User: The target is a zinc finger CGNR domain-containing protein from Actinomycetes, possibly just one domain of it: MRPSVLTSARRAVAVINAFAGDPAPADLAAILRAHGEPDPVALTAEDVDALRAAAVLLREVFVAPDTDGAAAVLNRLLRERTGPLRLTTHGGATGWHPHLDHDDAPWDDWLIASSCLALAVLVWERGRPPGGSCAASRCGNVYLAQGSGIERRYCSRRCATRERVAAHRRARTAGPRAGRDGDDRLN

The starting design is a 68-residue minibinder: MSEDEQALQEAVEEVRRLANSDLTAEEAEAEFDKILEDFFAAGYDPVAYIMLMGMIDLLLTEVKEREQ

Backbone model:
């Protein structure tokens, strides 16, 4: 069974964020298994390099400044980086279903195709970017937008807290600048 | 807009309408299956079919979550 739209979108985010560090093949394999890929997930060093390049391309969707920008990146990736659609039974193992890549497609081609389709559905249904980049300074992570509720700005609660502390510290060093520049509103 | 894009837009609009109706998740799923089957039978571009499947997956998930 193919992963859901939300599972595929979450997988894209997890892979992109893994490459903010230097993941071992086993770390990436664990991410893929956590997001619906069955055992075995065997990744060579070459696969990791290809997935890193794919993550760079997919990240462009999340750093786009608005919905039109995100859609433009998705359209480009779907046009340039996916193969022609085909119907397959995977050699008789399943019923007929659509497929954008070969059963033995490289991991990067598979990741791009599955991620772009899921993110496109989200953009189309919600009318806004599917996610964004973390607002915390020095954080390179992306996040997936929520379906409802308060708009997300950070990849994690940790980043939100860290940035709140840093902003508070900056305000203390800037706000009470020698009384010459003082803000009457405090008096 | 192509005939395939227009058909996809119309199918998605009907799926949205049903997802926001009083249907149970079971009833909505049955209606979505019918819409998808009719869309496939009409022979539109496979990309349009995949997008409709994805939209149905997302909206049915939301219907099921509301029943909880």
């Amino acid at each position: 069974m193919r992963p859901s739209v939300l599972t595929s979108a979450r997988r894209a985010v997890a892979v992109i964020n893994a490459f903010a560090g230097d993941p071992a093949p086993a770390d990436l394999a664990a991410i893929l298994r956590a997001h619906g890929e069955p055992d075995p997930v065997a990744l060579t060093a070459e696969d990791v390099d290809a997935l890193r390049a794919a993550a760079v391309l997919l990240r462009e969707v999340f750093v786009a400044p608005d919905t039109d920008g995100a859609a433009a990146v998705l359209n480009r990736l779907l046009r340039e980086r996916t193969g022609p659609l085909r119907l397959t039974t995977h050699g008789g193992a399943t019923g007929w279903h659509p497929h954008l890549d070969h059963d033995d497609a490289p991991w990067d081609d598979w990741l791009i195709a599955s991620s772009c389709l899921a993110l496109a559905v989200l953009v189309w249904e919600r009318g806004r970017p599917p996610g964004g980049s973390c607002a915390a300074s020095r954080c390179g992570n992306v996040y997936l937008a929520q379906g409802s509720g308060i708009e997300r700005r950070y990849c994690s609660r940790r980043c939100a807290t860290r940035e709140r502390v840093a902003a508070h510290r900056r305000a203390r060093t800037a706000g009470p600048r020698a009384g010459r520049d003082g803000d009457d509103r405090l008096n | 807009m192509s005939e395939d894009e227009q058909a996809l837009q119309e199918a998605v609009e009907e799926v949205r309408r049903l997802a926001n109706s009083d249907l149970t998740a079971e009833e909505a799923e049955a209606e979505f299956d019918k819409i998808l089957e009719d869309f496939f039978a009409a022979g539109y571009d496979p990309v349009a079919y995949i997008m409709l499947m994805g939209m149905i997956d997302l909206l049915l998930t939301e219907v099921k979550e509301r029943e909880q």

Where do they meet?

Expert: Every structure and binding effect here is computed, not measured. The target offers a greasy helical patch of V5, L6, L117, V121, L122 and W124, edged by charged E125 and R126. L87 and P98 lie on strands, and R2, S4, W96 and G147 in loops. The binder lays its third helix across this site, while L8, V12 and R16 on its first helix reach the target's W124 and E125.

Swaps are numbered on the binder. Each step is compared with the reference, the best design so far.

User: Suppose someone swaps in D57V. Is that an upgrade for binding?

Expert: No, a large predicted downgrade. D57, on the third helix, rests against the target's S4 and V5 and hydrogen-bonds to the V5 backbone. With valine, no reliable bound arrangement emerges. Its side chain cannot hydrogen-bond, which may leave that backbone without a partner.

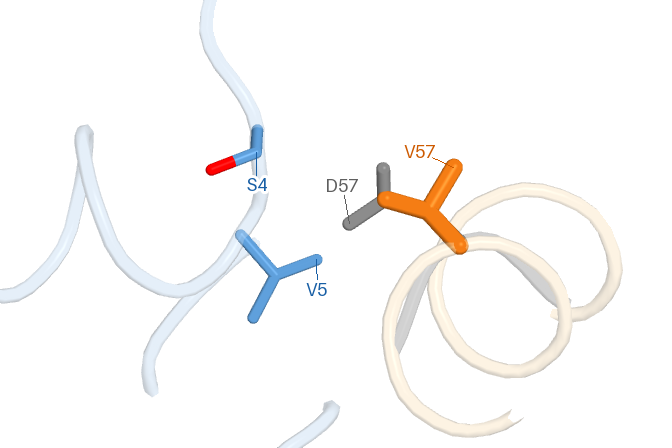
D57V overlaid on the reference beside target S4 and V5, with the old side chain gray, the new one orange and target residues blue. Here and below, any dashes link polar atoms that lie close in one sampled model; only those that persist from model to model count as bonds in the text.

User: Is P46V with D57N favourable or unfavourable?

Expert: Unfavourable, by prediction. P46, on the third helix, only grazes the target's L85, while D57 supplies the backbone hydrogen bond. Asparagine could in principle do that too, but the variant's placement is uncertain, and neither swap can be singled out.

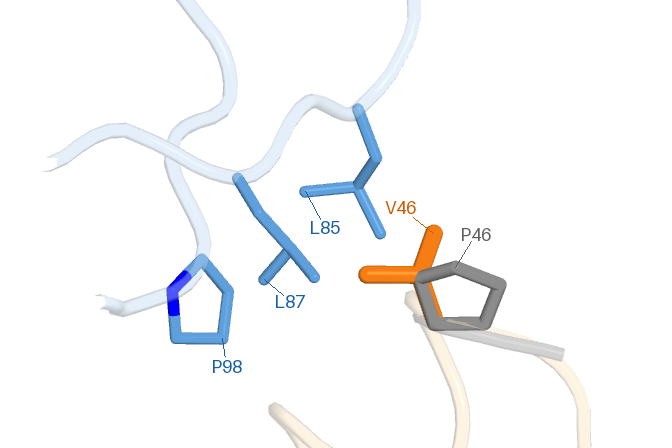
P46V overlaid on the reference, with target L85, L87 and P98.

User: Where does the variant with F40L, G54F and D57H stand?

Expert: Behind the reference in predicted binding, with no trustworthy docking. F40, on the second helix, has no lasting target contact here, and G54 just brushes the target's V5 and V121. Rings at 54 and 57 could crowd that face of the third helix, though this is an inference from combined swaps.

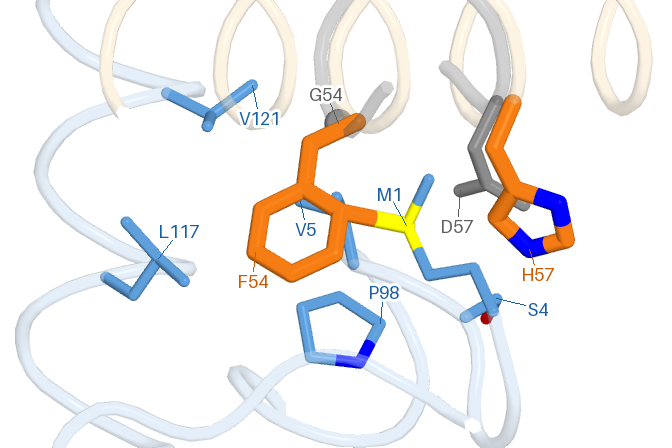
G54F and D57H among target M1, S4, V5, P98, L117 and V121.

User: Characterise the effect of L59H.

Expert: Favourable: predicted binding improves. L59, on the third helix, lies against the target's E125. Histidine keeps that contact and adds a hydrogen bond, so a polar donor probably suits the carboxylate better than a hydrocarbon does. This variant becomes the reference.

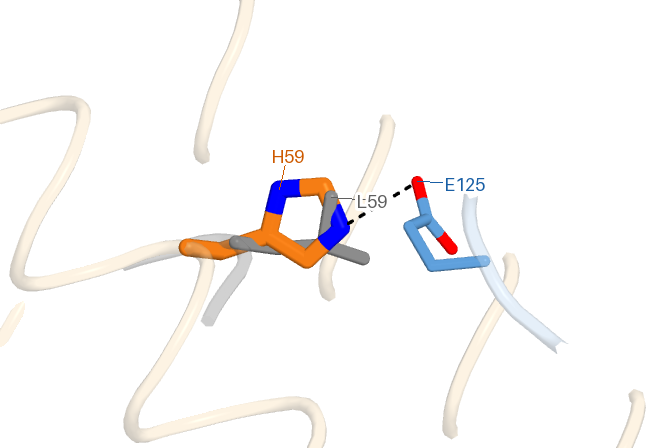
L59H beside target E125.

User: Do Q9L, M53N and T61D together reduce the binder's hold?

Expert: No, the modelled hold becomes firmer. On the first helix, position 9 skims the target's W124 before and after. On the third, M53N gives up packing on the target's P98 for a faint touch on R2. T61D keeps its contact with the target's L6 and adds a hydrogen bond to the hydroxyl-bearing S4. That bond is a plausible contributor, but the credit is shared, and all three swaps carry forward.

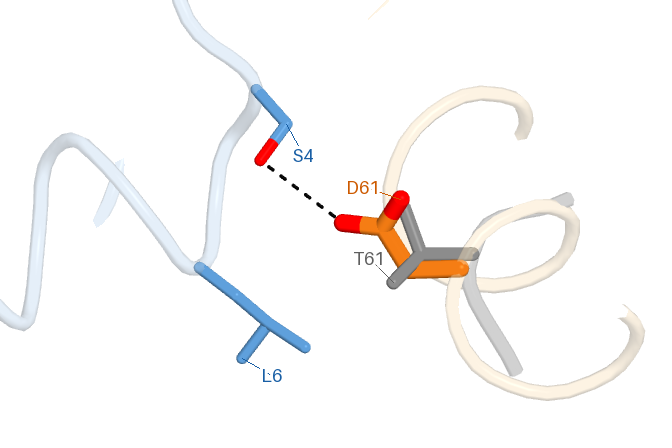
T61D with target S4 and L6.

User: Claim: V12A, E26A and A48H make a better binder than the reference. Agree or disagree?

Expert: Disagree; it is expected to bind worse. Position 12 still meets the target's W124, but alanine offers the ring less surface than valine. Positions 26 and 48, on the second and third helices, stay clear of the target, and the binder's M51 gains contact with the target's A120. Thinner packing may matter, but the contacts don't settle the cause.

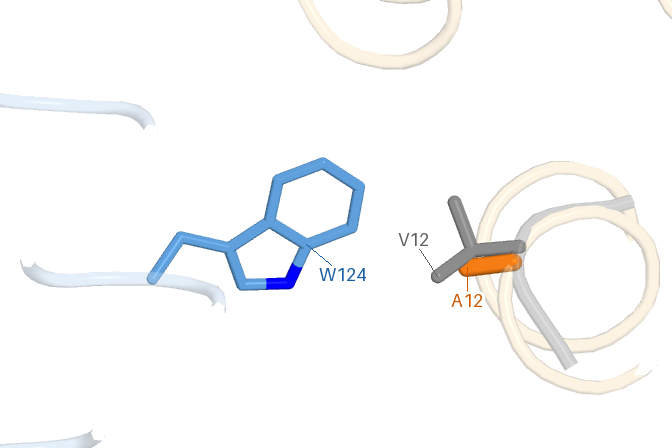
V12A next to target W124.

User: Suppose A11S and D57S go in. An upgrade?

Expert: Yes, a large predicted upgrade, and both swaps join the reference. Position 11, on the first helix, has no steady target contact either way. S57 no longer packs on the target's V5, but still lies against S4 and hydrogen-bonds to the V5 backbone. A small, neutral hydroxyl may supply that bond without the cost of burying a charge. That fits the poorer results with valine and the larger asparagine and histidine, although a contribution from A11S cannot be excluded.

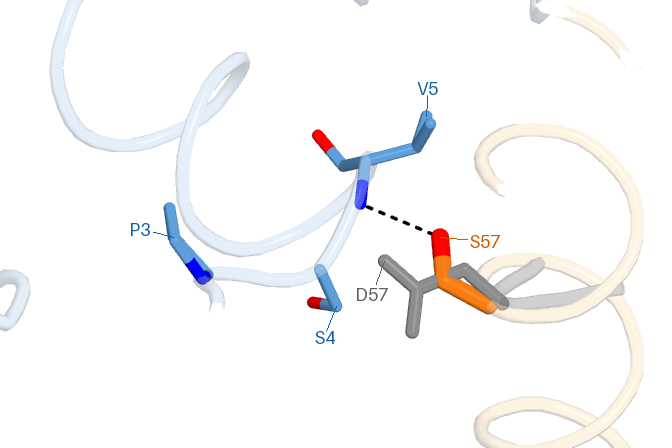
D57S with target P3, S4 and V5.

User: State whether D33N, F40G and M55L together are favourable or unfavourable.

Expert: Unfavourable in the predictions. In this reference F40 rests on the target's W96, a contact glycine loses. M55, midway along the third helix, spans the target's V121, W124 and E125, whereas leucine misses V121. Position 33, on the second helix, stays off the target. Either loss of hydrophobic packing could be responsible.

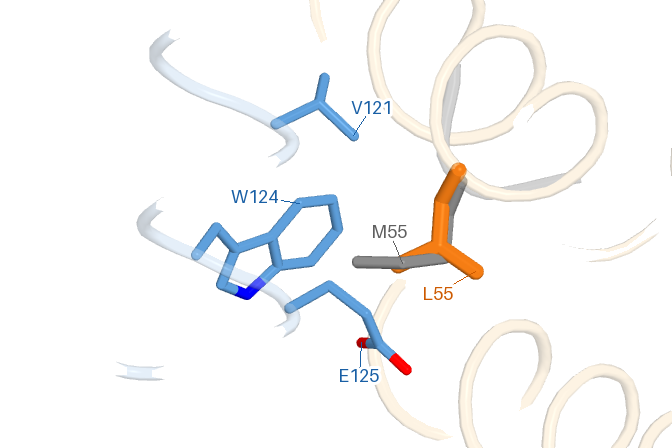
M55L with target V121, W124 and E125.

User: Where does M55L alone stand?

Expert: Behind the reference, as modelled. Leucine again keeps the target's W124 and E125 but loses V121, so this swap is enough to cause a setback. Methionine's longer, unbranched chain probably reaches a part of the patch that leucine cannot.

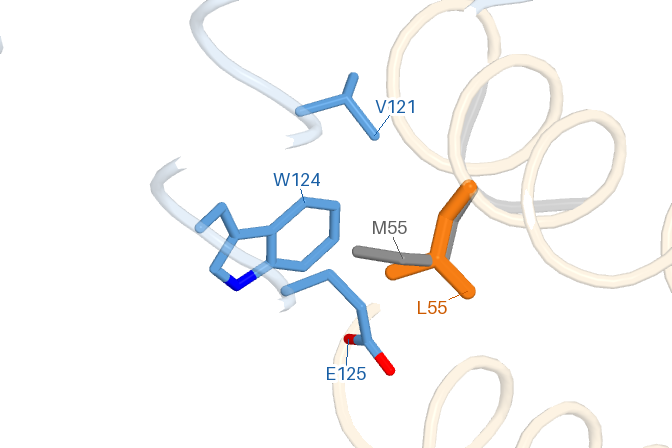
The single swap M55L beside target V121, W124 and E125.

User: Characterise R16Y, P46Y and D61R taken together.

Expert: Strongly unfavourable: predicted binding suffers badly. In the reference, R16 forms a salt bridge with the target's E125, P46 grazes L87, and D61 hydrogen-bonds to S4 while touching L6. The variant has no dependable bound position. Removing the charge at 16, adding bulk at 46 and reversing the charge at 61 could each contribute.

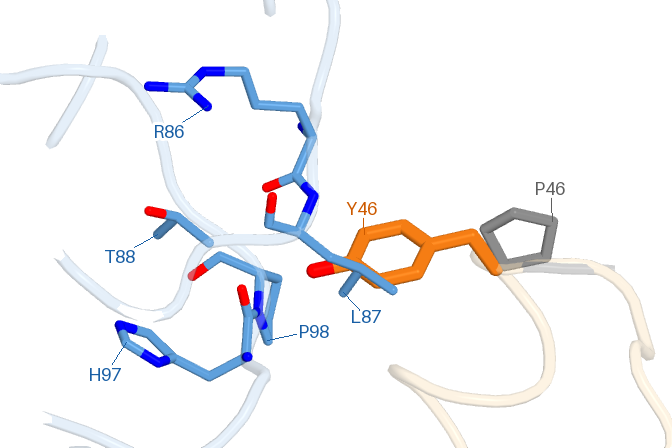
P46Y overlaid on the reference, with target R86, L87, T88, H97 and P98.

User: Does V63A weaken the hold?

Expert: No, the computed hold is about the same. Neither residue at this spot, late in the third helix, engages the target. Elsewhere, the target's R2 gains a salt bridge with the binder's D33 and packing from I56 and S57, without a clear benefit. The reference keeps V63.

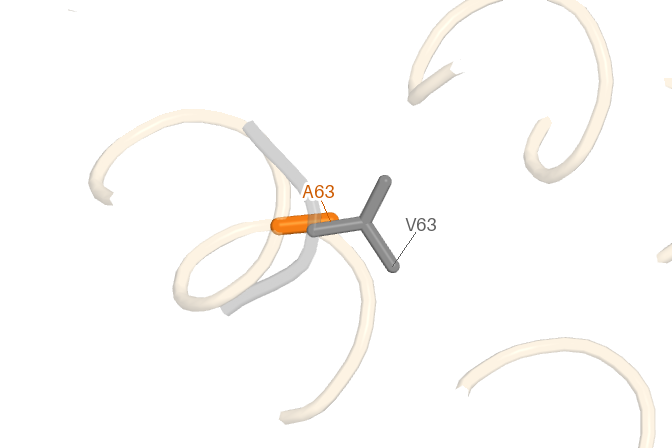
V63A, with no target residue near enough to draw.

User: Claim: the E62P variant binds better than the reference. Agree or disagree?

Expert: Disagree; it is predicted to bind far worse. In the reference, E62 forms a salt bridge with the target's R126, while proline makes no steady contact. Proline also lacks a backbone NH and may distort the third helix, consistent with L58 losing the target's V5 and D61 losing L6. The binder's L9, D33 and Y49 gain contacts with the target's W124, R2 and H97 respectively, but these apparently don't compensate.

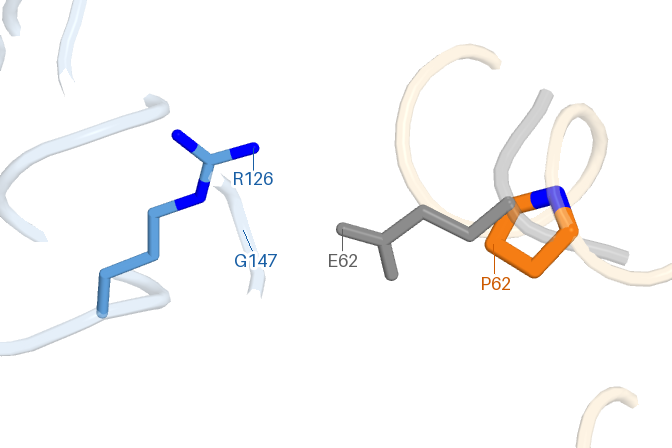
E62P with target R126 and G147.

User: Suppose D38R and M55L are swapped in. Is that an upgrade?

Expert: No, an expected downgrade. Position 38, on the second helix, stays away from the target, and L55 again misses the target's V121. The binder's E29 and D33 form salt bridges with the target's R2, and S57 packs against it, yet the result resembles M55L alone.

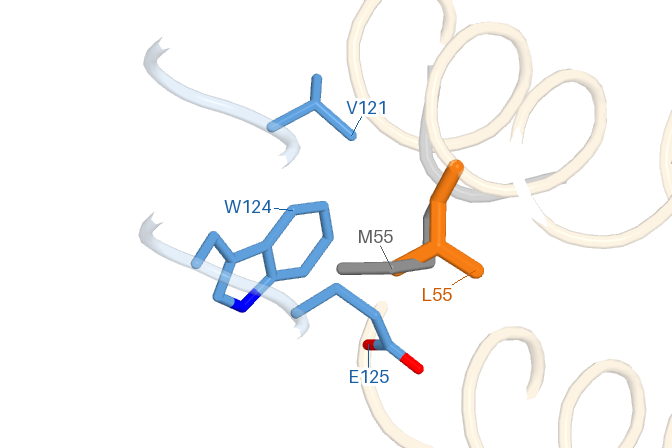
M55L in the double variant, with target V121, W124 and E125.

User: Is the combination of S2T, D38R and M55L favourable or unfavourable?

Expert: Very unfavourable, by prediction. Neither position 2, in the binder's opening loop, nor position 38 holds a target contact, and L55 still lacks the target's V121. The binder's D33, I56 and S57 engage the target's R2, while S57 loses its packing on S4 and L58 loses V5. Only S2T separates this from the previous step, and its contacts don't explain the deeper drop.

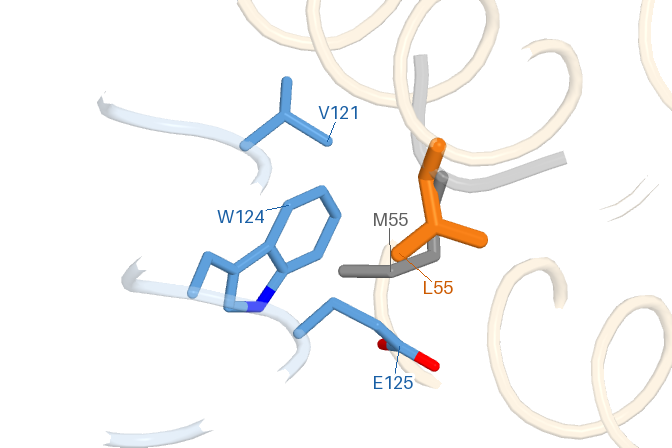
M55L in the triple variant, with target V121, W124 and E125.

User: Where does the variant with L8Q, R16Y and M55N stand?

Expert: Far behind the reference in predicted binding. L8 and M55 normally pack on the target's W124, and R16 pairs with E125. The variant finds no convincing placement. Polar amides probably suit the greasy patch poorly, and tyrosine cannot form the salt bridge, but the individual effects are unresolved.

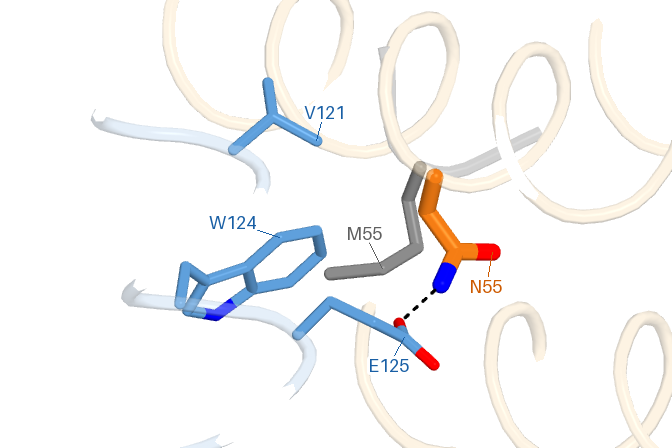
M55N with target V121, W124 and E125.

User: Which design is best overall?

Expert: The one carrying Q9L, A11S, M53N, D57S, L59H and T61D. It is predicted to bind far better than the start, with a confidently modelled interface: MSEDEQALLESVEEVRRLANSDLTAEEAEAEFDKILEDFFAAGYDPVAYIMLNGMISLHLDEVKEREQ

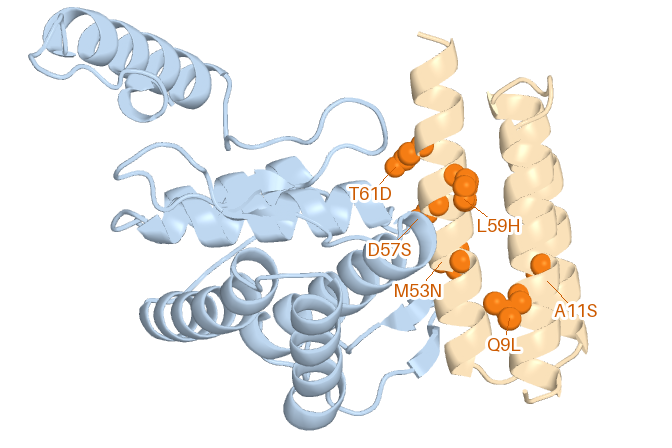
The final complex, target pale blue and binder pale orange, with side chains that differ from the start as orange spheres.

User: What does this target want from a binder?

Expert: The predictions favour a hydrophobic centre with well-matched polar edges. The binder's L8, V12, M51 and M55 cover the target's W124, with the methionines also reaching V121. The binder's I50 sits on L87, P98 and L117, its L58 on V5, L6 and L122, and its aromatic F40 and Y49 on W96.

At the edges, the favoured design has a small hydroxyl at 57 for the target's V5 backbone and an acceptor at 61 for S4. It meets the target's E125 with a positive charge at 16 and a hydrogen-bonding histidine at 59, and R126 with an acid at 62.

The predictions argue against valine at 57, leucine at 55 and proline at 62. Combined swaps suggest, less firmly, avoiding bulk at 54 and 57, polar residues against W124, and loss of the charge at 16. Extra contacts with the target's R2 bring no evident reward.